The target is a bacterial DUF5655 domain-containing protein.

Target sequence: MLLSLLSQYLEEVEAIINKLREVYVESYEEEVLAPDRINLQIRIRFLTGYLLELNEAVVVESAQLKYLSYRYHFQDKQNHLIFRYDNAPHFPNLDSFPHHKHLKNKVIATHKPSIDEVVQEVDRFITN

Starting antibody Fv, with heavy chain (HC) and light chain (LC) each numbered sequentially: VH: QVQLVQSGAEVKKPGASVKVSCKASGYSSLPYLVNWMRQAPGQGLEWMGWISTDDRSTTYADKFQGRVTFTLDTSISTAYMELSRLRSDDTAVYYCARGFGPRPAFKYWGQGTLVTVSS VL: DVVMTQSPLSLPVTLGQPASISCRSSQSLLYKGLLSLLHWYLQKPGQSPQLLIYLAEFRLSGVPDRFSGSGSGTDFTLKISRVEAEDVGVYYCMQDFQTPLTFGQGTKLEIK

Predicted starting complex, target first:
Amino acid sequence: MLLSLLSQYLEEVEAIINKLREVYVESYEEEVLAPDRINLQIRIRFLTGYLLELNEAVVVESAQLKYLSYRYHFQDKQNHLIFRYDNAPHFPNLDSFPHHKHLKNKVIATHKPSIDEVVQEVDRFITN
Amino acid sequence: QVQLVQSGAEVKKPGASVKVSCKASGYSSLPYLVNWMRQAPGQGLEWMGWISTDDRSTTYADKFQGRVTFTLDTSISTAYMELSRLRSDDTAVYYCARGFGPRPAFKYWGQGTLVTVSS
Amino acid sequence: DVVMTQSPLSLPVTLGQPASISCRSSQSLLYKGLLSLLHWYLQKPGQSPQLLIYLAEFRLSGVPDRFSGSGSGTDFTLKISRVEAEDVGVYYCMQDFQTPLTFGQGTKLEIK
């Protein structure tokens, strides 16, 4: 049985994904590790051939969601990176450490985006 | 992971109706199309239509328009296909299927329901 | 309606040899000049169909890499690089470019 905060979050993510119309959702996995702890894995293929992967490890602490890890990865149909957001602790010199964004040829400082913000960025990229 | 479990085999007389159920389980539901196909013995696959899980709108293949009805009972995660005025050439295995997104590339299939129409 | 035509309809293959199945549509399935809305299924004896390839070229997770799809527009090919006994069954192409959704007639692959 999930805490209501996690259940509500998962419903919000589903609503965001359901707004996408020209896609295939190759996987949508919600792994419940405890009532307060989930892993989320979503893999989306766009009809243009782009691929978006969304991975999160989420826990409820002090009545708030905490994102232990995340990886939001966007690539073209030839598997070339367009961007990725993650919090792997490999770039300690960035002001946003551990948060960062990979671009084709560089890594930049960033705050953690929401899944909604990532999906919006993808939509802008594809329709541009 | 979506699992689709259909109701059991049915034997009907010509002129009767049949209602096949398709229960989805084992997943967090995304509102996608539920598609219905059939396959006569030794024959290929034939699409009958779909129902949208978000607004219950339906699209029926012209061949079945007026004889088929799709419905949903979301409280038990179950779709239904009802085919009326049965004929012997309606003898087939009936499948429900769902895509893995709003598009109908069918990743998830029910096990099939044999409907036999004989006098 | 979009007519899907498969060839051959019967395909006897020696175990371990390659196999190739053709599918043609009566109109282009190309989405905005990019990808084709064409999918491949295998129906093994006594089973429901299973999706192998979607958008003509993308292999579904868990499908062996000996399966590949190619083609664009109106002409499509499913290839099996080395046929195994478990590959026996009927192969169908399907379009979702427009309703009604339509399947090819099927290609029955058998080991000879």
């Amino acid at each position: 049985m999930l805490l209501s905060l996690l259940s509500q979050y998962l419903e919000e993510v589903e609503a965001i994904i359901n707004k996408l119309r020209e896609v295939y959702v190759e996987s949508y996995e919600e792994e419940v590790l405890a009532p307060d702890r989930i892993n989320l894995q979503i893999r989306i293929r766009f009809l243009t051939g782009y691929l978006l992967e969304l991975n999160e490890a989420v826990v409820v602490e002090s009545a708030q969601l905490k994102y232990l890890s995340y990886r939001y990865h966007f690539q073209d149909k030839q598997n070339h990176l367009i961007f990725r957001y993650d919090n792997a602790p490999h770039f300690p010199n960035l002001d946003s450490f551990p948060h960062h964004k990979h671009l084709k040829n560089k890594v930049i400082a960033t705050h953690k985006p929401s899944i909604d913000e990532v999906v919006q960025e993808v939509d802008r990229f594809i329709t541009n | 992971q979506v699992q689709l479990v259909q109701s059991g085999a049915e034997v009907k007389k010509p002129g009767a109706s049949v209602k096949v159920s398709c229960k989805a389980s084992g997943y967090s539901s995304l509102p996608y199309l539920v598609n219905w196909m059939r396959q006569a013995p030794g024959q290929g696959l034939e699409w009958m239509g779909w129902i949208s899980t978000d607004d219950r709108s339906t699209t029926y293949a012209d061949k079945f328009q007026g004889r088929v009805t799709f419905t949903l009972d979301t409280s038990i995660s179950t779709a239904y296909m009802e085919l009326s005025r049965l004929r012997s050439d309606d003898t087939a295995v009936y499948y429900c299927a769902r895509g893995f997104g709003p598009r109908p590339a069918f990743k998830y299939w029910g096990q099939g329901t044999l409907v036999t129409v004989s006098s | 309606d979009v007519v899907m035509t498969q060839s051959p309809l019967s395909l006897p293959v020696t175990l371990g040899q390659p196999a190739s199945i053709s599918c043609r549509s009566s109109q282009s399935l190309l989405y905005k000049g990019l990808l084709s809305l064409l999918h491949w299924y295998l129906q093994k004896p006594g089973q429901s169909p299973q999706l192998l390839i979607y958008l003509a070229e993308f292999r579904l997770s868990g499908v062996p890499d000996r399966f590949s799809g190619s083609g664009s527009g109106t002409d499509f090919t499913l290839k099996i690089s080395r046929v195994e006994a478990e590959d026996v069954g009927v192969y169908y192409c399907m379009q979702d470019f427009q309703t009604p959704l339509t399947f090819g007639q099927g290609t029955k692959l058998e080991i000879k």

The structures and binding effects described here, however plausible, are computed rather than measured.

With HC Asp54Asn, LC Tyr31Gln and LC His39Trp in the starting design, which way does binding move? Upward: predicted binding improves greatly, and this variant becomes the reference, on which each step builds until a better one replaces it. HC Asn54 gives up a salt bridge to target Arg21, LC Trp39 only grazes target Tyr24, and LC Gln31 still hydrogen-bonds to target Glu22. Elsewhere, HC Ser29 gains hydrogen bonds to target Glu30. The changed residues mostly lose contacts, so they do not readily explain the gain.

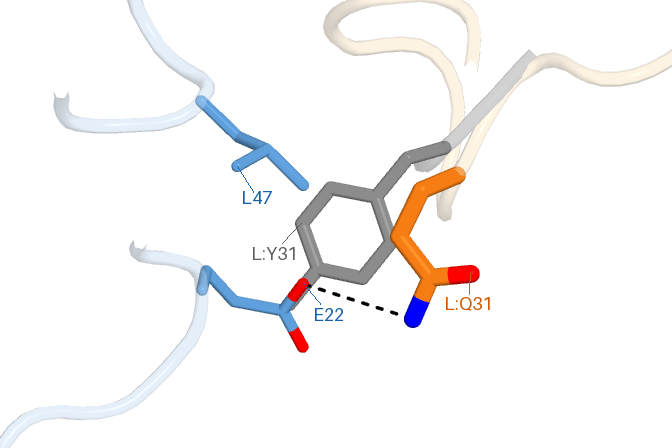
LC Tyr31Gln beside target Glu22 and Leu47, with the old binder overlaid on the new pose (old side chain gray, new orange, target blue). Dashes in these pictures mark polar contacts in a single prediction; the description keeps to bonds found in a majority of the models.

What happens to binding with HC Ser28Asn, LC Tyr54Met and LC Phe58Asp? It is predicted to get much weaker, so the reference stays. In the reference, LC Tyr54 hydrogen-bonds to target Glu26 and Arg45, while LC Phe58 lies against target Arg45 and Lys77. The variant cannot be placed reliably on the target, so its contacts are unknown, but losing both rings is a plausible cause.

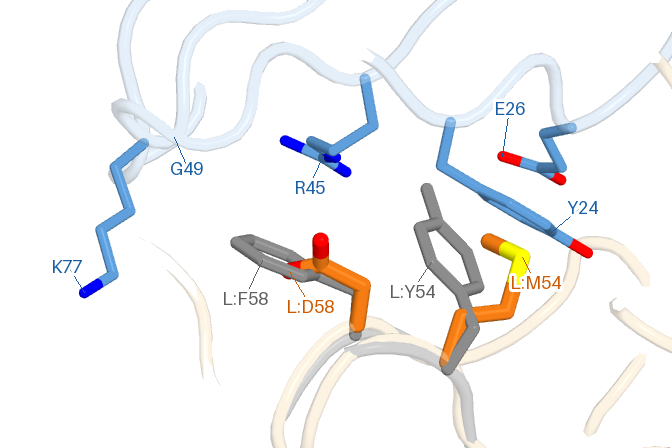
LC Tyr54Met and Phe58Asp, overlaid on the earlier pose, with target Tyr24, Glu26, Arg45 and Lys77.

What is the net effect of adding HC Phe100Pro and HC Ala105Leu? A net gain in predicted binding, and both changes carry forward. HC Leu105 packs against target Tyr24, which alanine hardly reaches. HC Pro100 keeps phenylalanine's contacts with target Val25, Glu26 and Ser27, though not Tyr28. Better burial of the target Tyr24 ring may help, but neither change is tested alone.

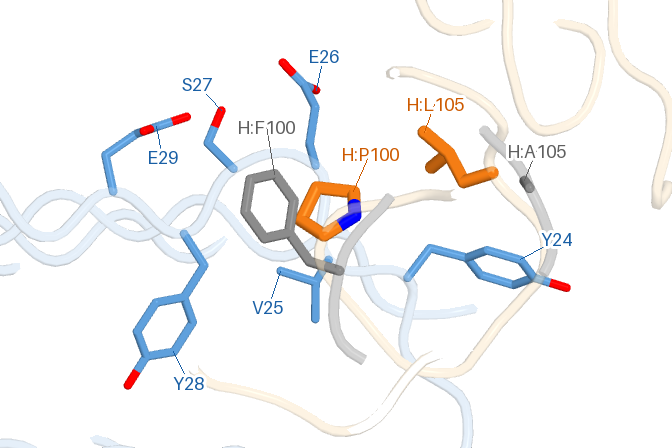
HC Phe100Pro and Ala105Leu along the target strand from Tyr24 to Glu29.

If HC Ser29Gly, HC Lys107Ser and LC Leu35Ala are made, does binding suffer? No, it is expected to hold steady, and the reference is kept. HC Gly29 loses hydrogen bonds to target Glu14 and Glu30, and HC Ser107 loses those to target Glu26 and Ser27. LC Ala35 still touches target Leu47. The lost bonds may be worth little because water can replace them.

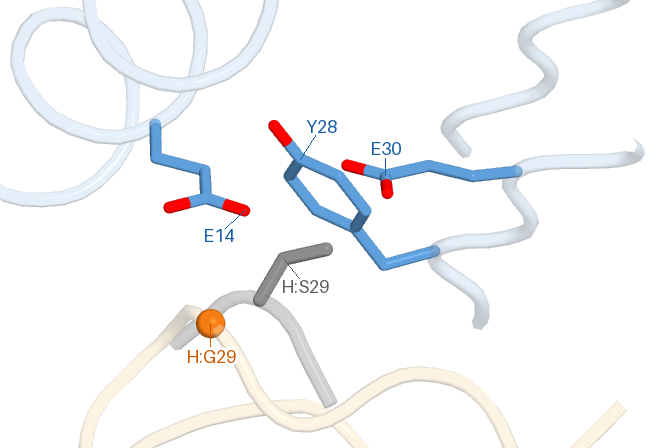
HC Ser29Gly with target Glu14, Tyr28 and Glu30.

Suppose HC Pro100Gln and LC Gln31Leu are present. Is this a poorer binder? Yes, a far poorer one in the prediction, and it is set aside. HC Gln100 trades proline's packing along target Val25, Glu26 and Ser27 for contact with target Tyr28, including a hydrogen bond to its backbone. LC Leu31 scarcely meets target Leu47, where glutamine packs. Either loss of packing could be responsible.

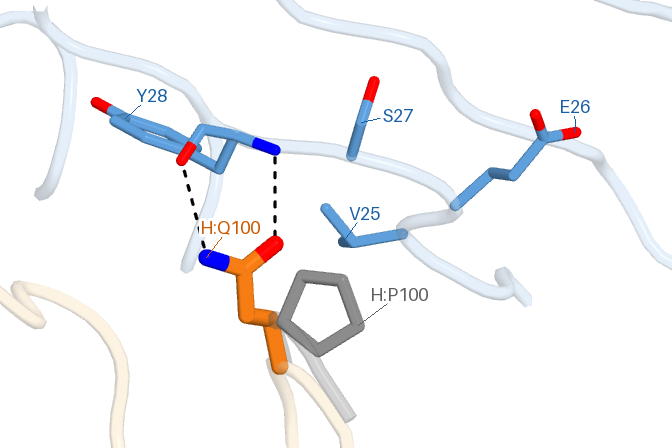
HC Pro100Gln with target Val25, Glu26, Ser27 and Tyr28.

Say HC Ser29Gly, LC Trp39His and LC Ser61Arg go into the binder. Gain, loss, or no real change? A predicted gain, giving a new reference. LC Arg61 replaces serine's side-chain hydrogen bonds with a salt bridge to target Glu53 and packing against target Arg43, despite that neighbor's like charge. LC His39 contacts target Tyr24 as tryptophan does, and HC Gly29 again sheds its hydrogen bonds. A side chain larger than serine may suit LC position 61, but the credit cannot be divided.

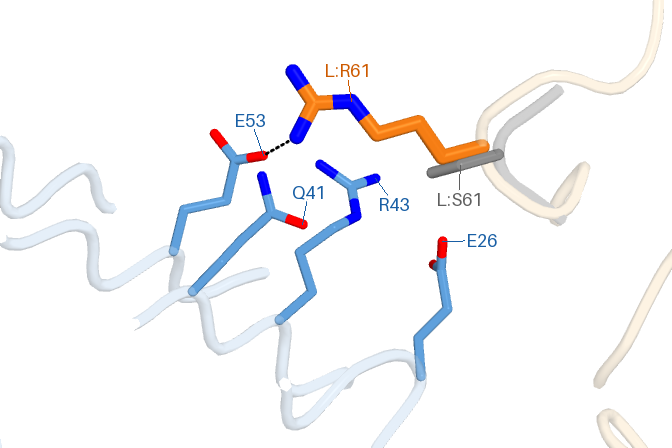
LC Ser61Arg with target Glu26, Gln41, Arg43 and Glu53.

For the variant with HC Ser28Val, Gly101Tyr and Arg103Met, in which direction does binding shift? Downward: modelled binding deteriorates, and the reference stands. HC Val28 makes no lasting contact, and HC Met103 keeps arginine's packing against target Tyr24. HC Tyr101 reaches target Ile17, Asn18 and Val25, but HC Leu30 loses its hold on target Ile17 and Val25. The new ring may displace a leucine that fits this patch better.

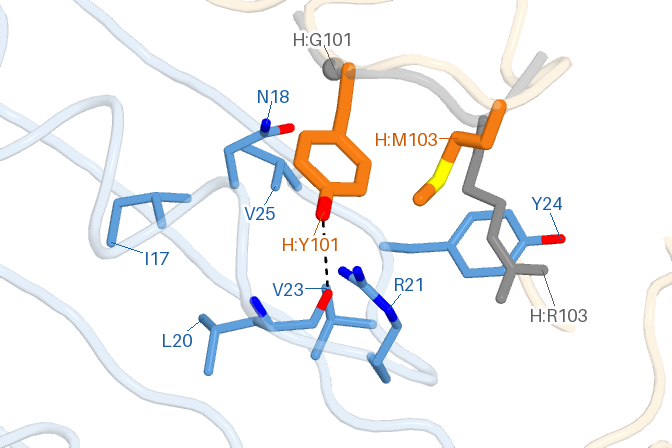
HC Gly101Tyr and Arg103Met with target Ile17, Asn18, Tyr24 and Val25.

What happens if we go with LC Leu34Lys, Leu37Ile and Arg61Gln? Very little: predicted binding is roughly unchanged, and the changes are not retained. LC Lys34 adds a salt bridge to target Glu22 while still touching target Leu47 and Thr48, and LC Ile37 adds contact with target Leu47. LC Gln61 loses the bridge to target Glu53. Either these effects cancel or each is small.

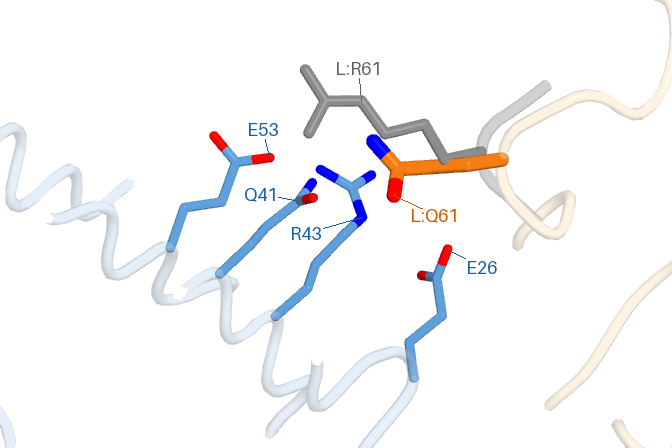
LC Arg61Gln with target Glu26, Gln41, Arg43 and Glu53.

What is the net effect when the reference takes HC Leu30Ile, LC Leu37Phe and LC Leu60Tyr? A net loss in computed binding, so this step is dropped. HC Ile30 no longer reaches target Ile17 and Asn18, perhaps because it branches closer to the backbone. LC Phe37 adds contact with target Leu47, and LC Tyr60 stays against target Glu26. However, HC Lys107 and LC Arg61 lose hydrogen bonds to that glutamate, so the cause may be shared.

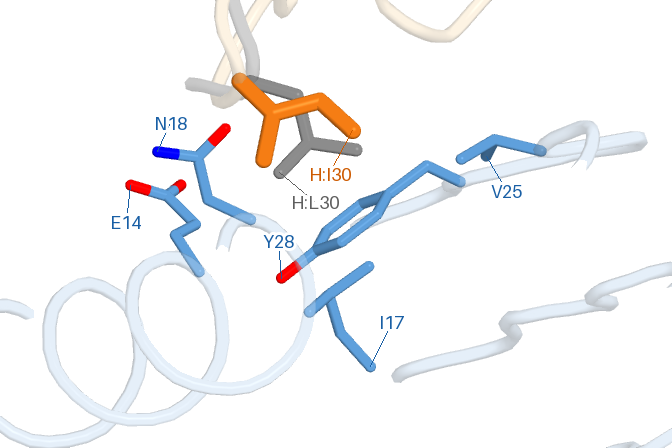
HC Leu30Ile with target Glu14, Ile17, Asn18, Val25 and Tyr28.

If HC Ser28His and LC Arg61Trp are made, does binding suffer? No, it is predicted to stay level, and the reference remains. HC position 28 has no stable target contact either way. LC Trp61 loses arginine's contacts with target Arg43 and Glu53 but keeps the backbone hydrogen bond to target Glu26. This suggests that the salt bridge is dispensable.

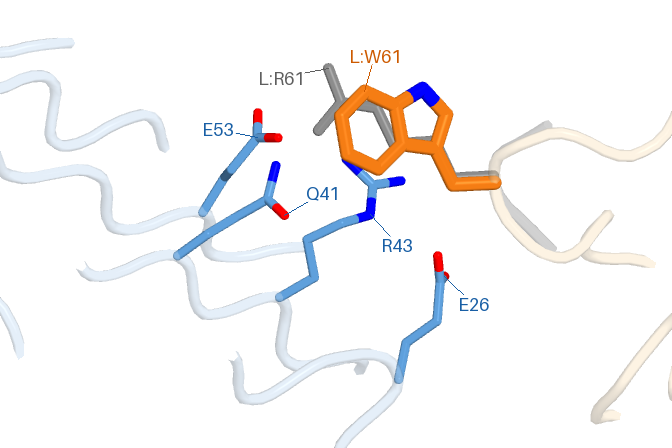
LC Arg61Trp with target Glu26, Gln41, Arg43 and Glu53.

Suppose the design carries LC Leu35Val, His39Tyr and Phe58Tyr. Does it become a poorer binder? Yes, a much poorer one as modelled, and nothing carries forward. LC Val35 still touches target Leu47. LC Tyr39 hydrogen-bonds to target Tyr24 instead of packing against it, and LC Tyr58 keeps target Arg45 but loses Lys77. Either tyrosine may fit badly, though these modest contact differences do not fully explain so large a drop.

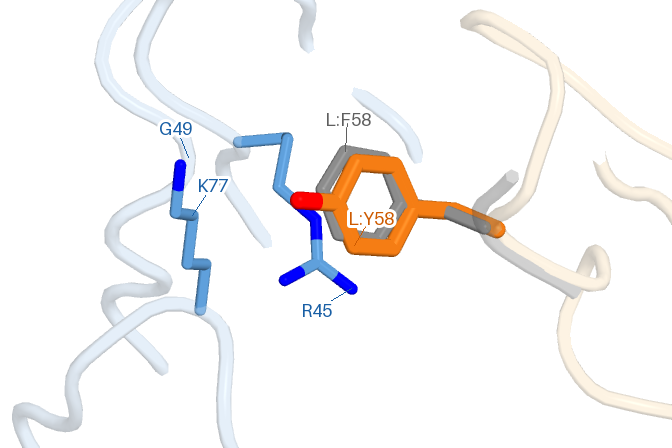
LC Phe58Tyr with target Arg45, Gly49 and Lys77.

Say LC Leu37Val and LC Arg61Asn are introduced. Gain, loss, or no real change? No real change in predicted binding, so the reference is kept. LC Val37 still rests against target Tyr24. LC Asn61 loses the salt bridge to target Glu53 but retains the backbone hydrogen bond to target Glu26 and packing with target Arg43. Both positions appear to tolerate a somewhat shorter side chain.

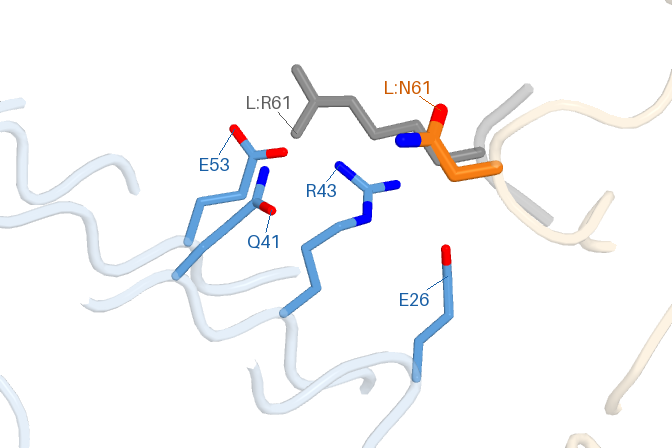
LC Arg61Asn with target Glu26, Gln41, Arg43 and Glu53.

With HC Gly29Tyr, LC Glu57Lys and LC Phe58Gln, which way does binding go? Downward: predicted binding deteriorates sharply, and the variant is discarded. LC Lys57 reverses a charge and loses the salt bridge to target Lys77. LC Gln58 hydrogen-bonds to target Arg45 but also lets go of that lysine. HC Tyr29 gains packing against target Glu14 and Tyr28, while HC Leu30 loses target Glu14, Ile17 and Asn18. Disruption at either site could account for the fall.

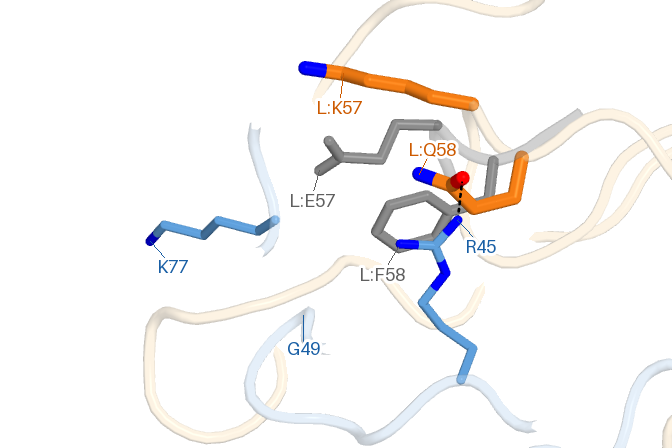
LC Phe58Gln and Glu57Lys with target Arg45, Gly49 and Lys77.

What happens to binding with LC Leu34Phe, Tyr54Ala and Phe58Asp? It is computed to get far weaker, leaving the reference in place. LC Phe34 leaves target Leu47 and Thr48 for Lys77, and LC Ala54 loses tyrosine's hydrogen bonds to target Glu26 and Arg45. LC Asp58 forms a salt bridge with target Arg45 but brings negative charge close to target Glu26. HC Leu30 also loses much of its packing. One new ion pair apparently cannot offset all this.

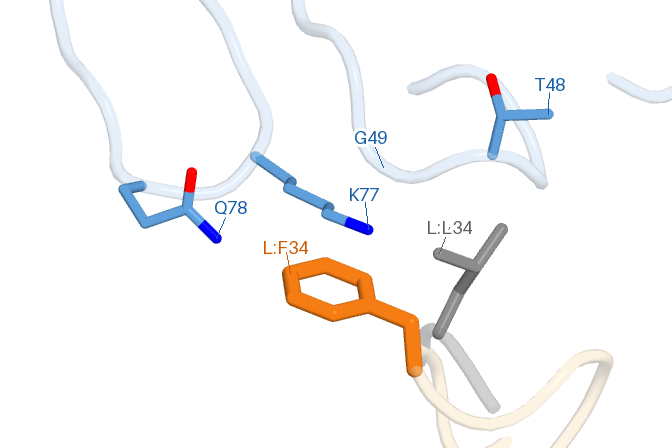
LC Leu34Phe with target Thr48, Gly49, Lys77 and Gln78, the old binder overlaid on the new pose.

The best design overall comes from the sixth step and is predicted to bind far better than the start. It carries HC Ser29Gly, Asp54Asn, Phe100Pro and Ala105Leu, plus LC Tyr31Gln and Ser61Arg, with LC position 39 back to histidine.

Its sequence: VH: QVQLVQSGAEVKKPGASVKVSCKASGYSGLPYLVNWMRQAPGQGLEWMGWISTNDRSTTYADKFQGRVTFTLDTSISTAYMELSRLRSDDTAVYYCARGPGPRPLFKYWGQGTLVTVSS VL: DVVMTQSPLSLPVTLGQPASISCRSSQSLLQKGLLSLLHWYLQKPGQSPQLLIYLAEFRLRGVPDRFSGSGSGTDFTLKISRVEAEDVGVYYCMQDFQTPLTFGQGTKLEIK

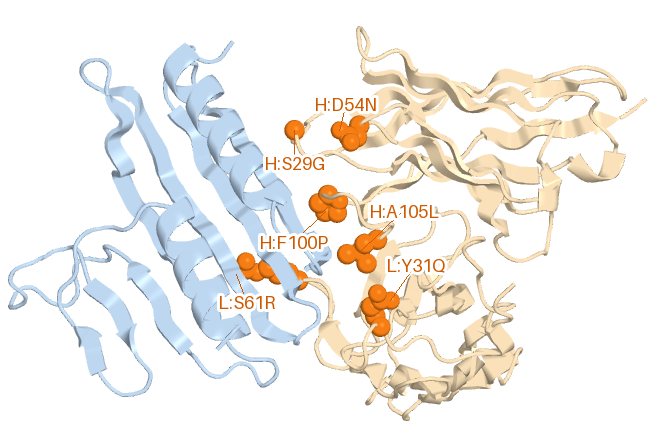
The whole final complex, target pale blue and binder pale orange, with side chains that differ from the start shown as orange spheres.

The predictions favor a binder that covers the target strand around Tyr24 and the patches beside it, although every step combines changes, so individual roles are inferred. On the LC, they favor Tyr54 hydrogen-bonding to target Glu26 and Arg45, Phe58 against target Arg45 and Lys77, and acidic Glu57 paired with that lysine. On the HC, they favor Leu30 spanning target Ile17, Asn18 and Val25, with compact Pro100 along the strand. Target Tyr24 and Leu47 suit mainly aliphatic neighbors, such as HC Leu105 and LC Leu34, Leu37 and Leu55, supported by LC His39 and Gln31.

There is latitude at LC position 61, where variants with arginine, glutamine, asparagine or tryptophan fare alike and all keep the backbone hydrogen bond to target Glu26. The predictions disfavor replacing LC Tyr54 or Phe58, placing bulky rings at HC positions 29 or 101 where they may dislodge HC Leu30, and giving up established packing for a new hydrogen bond or salt bridge.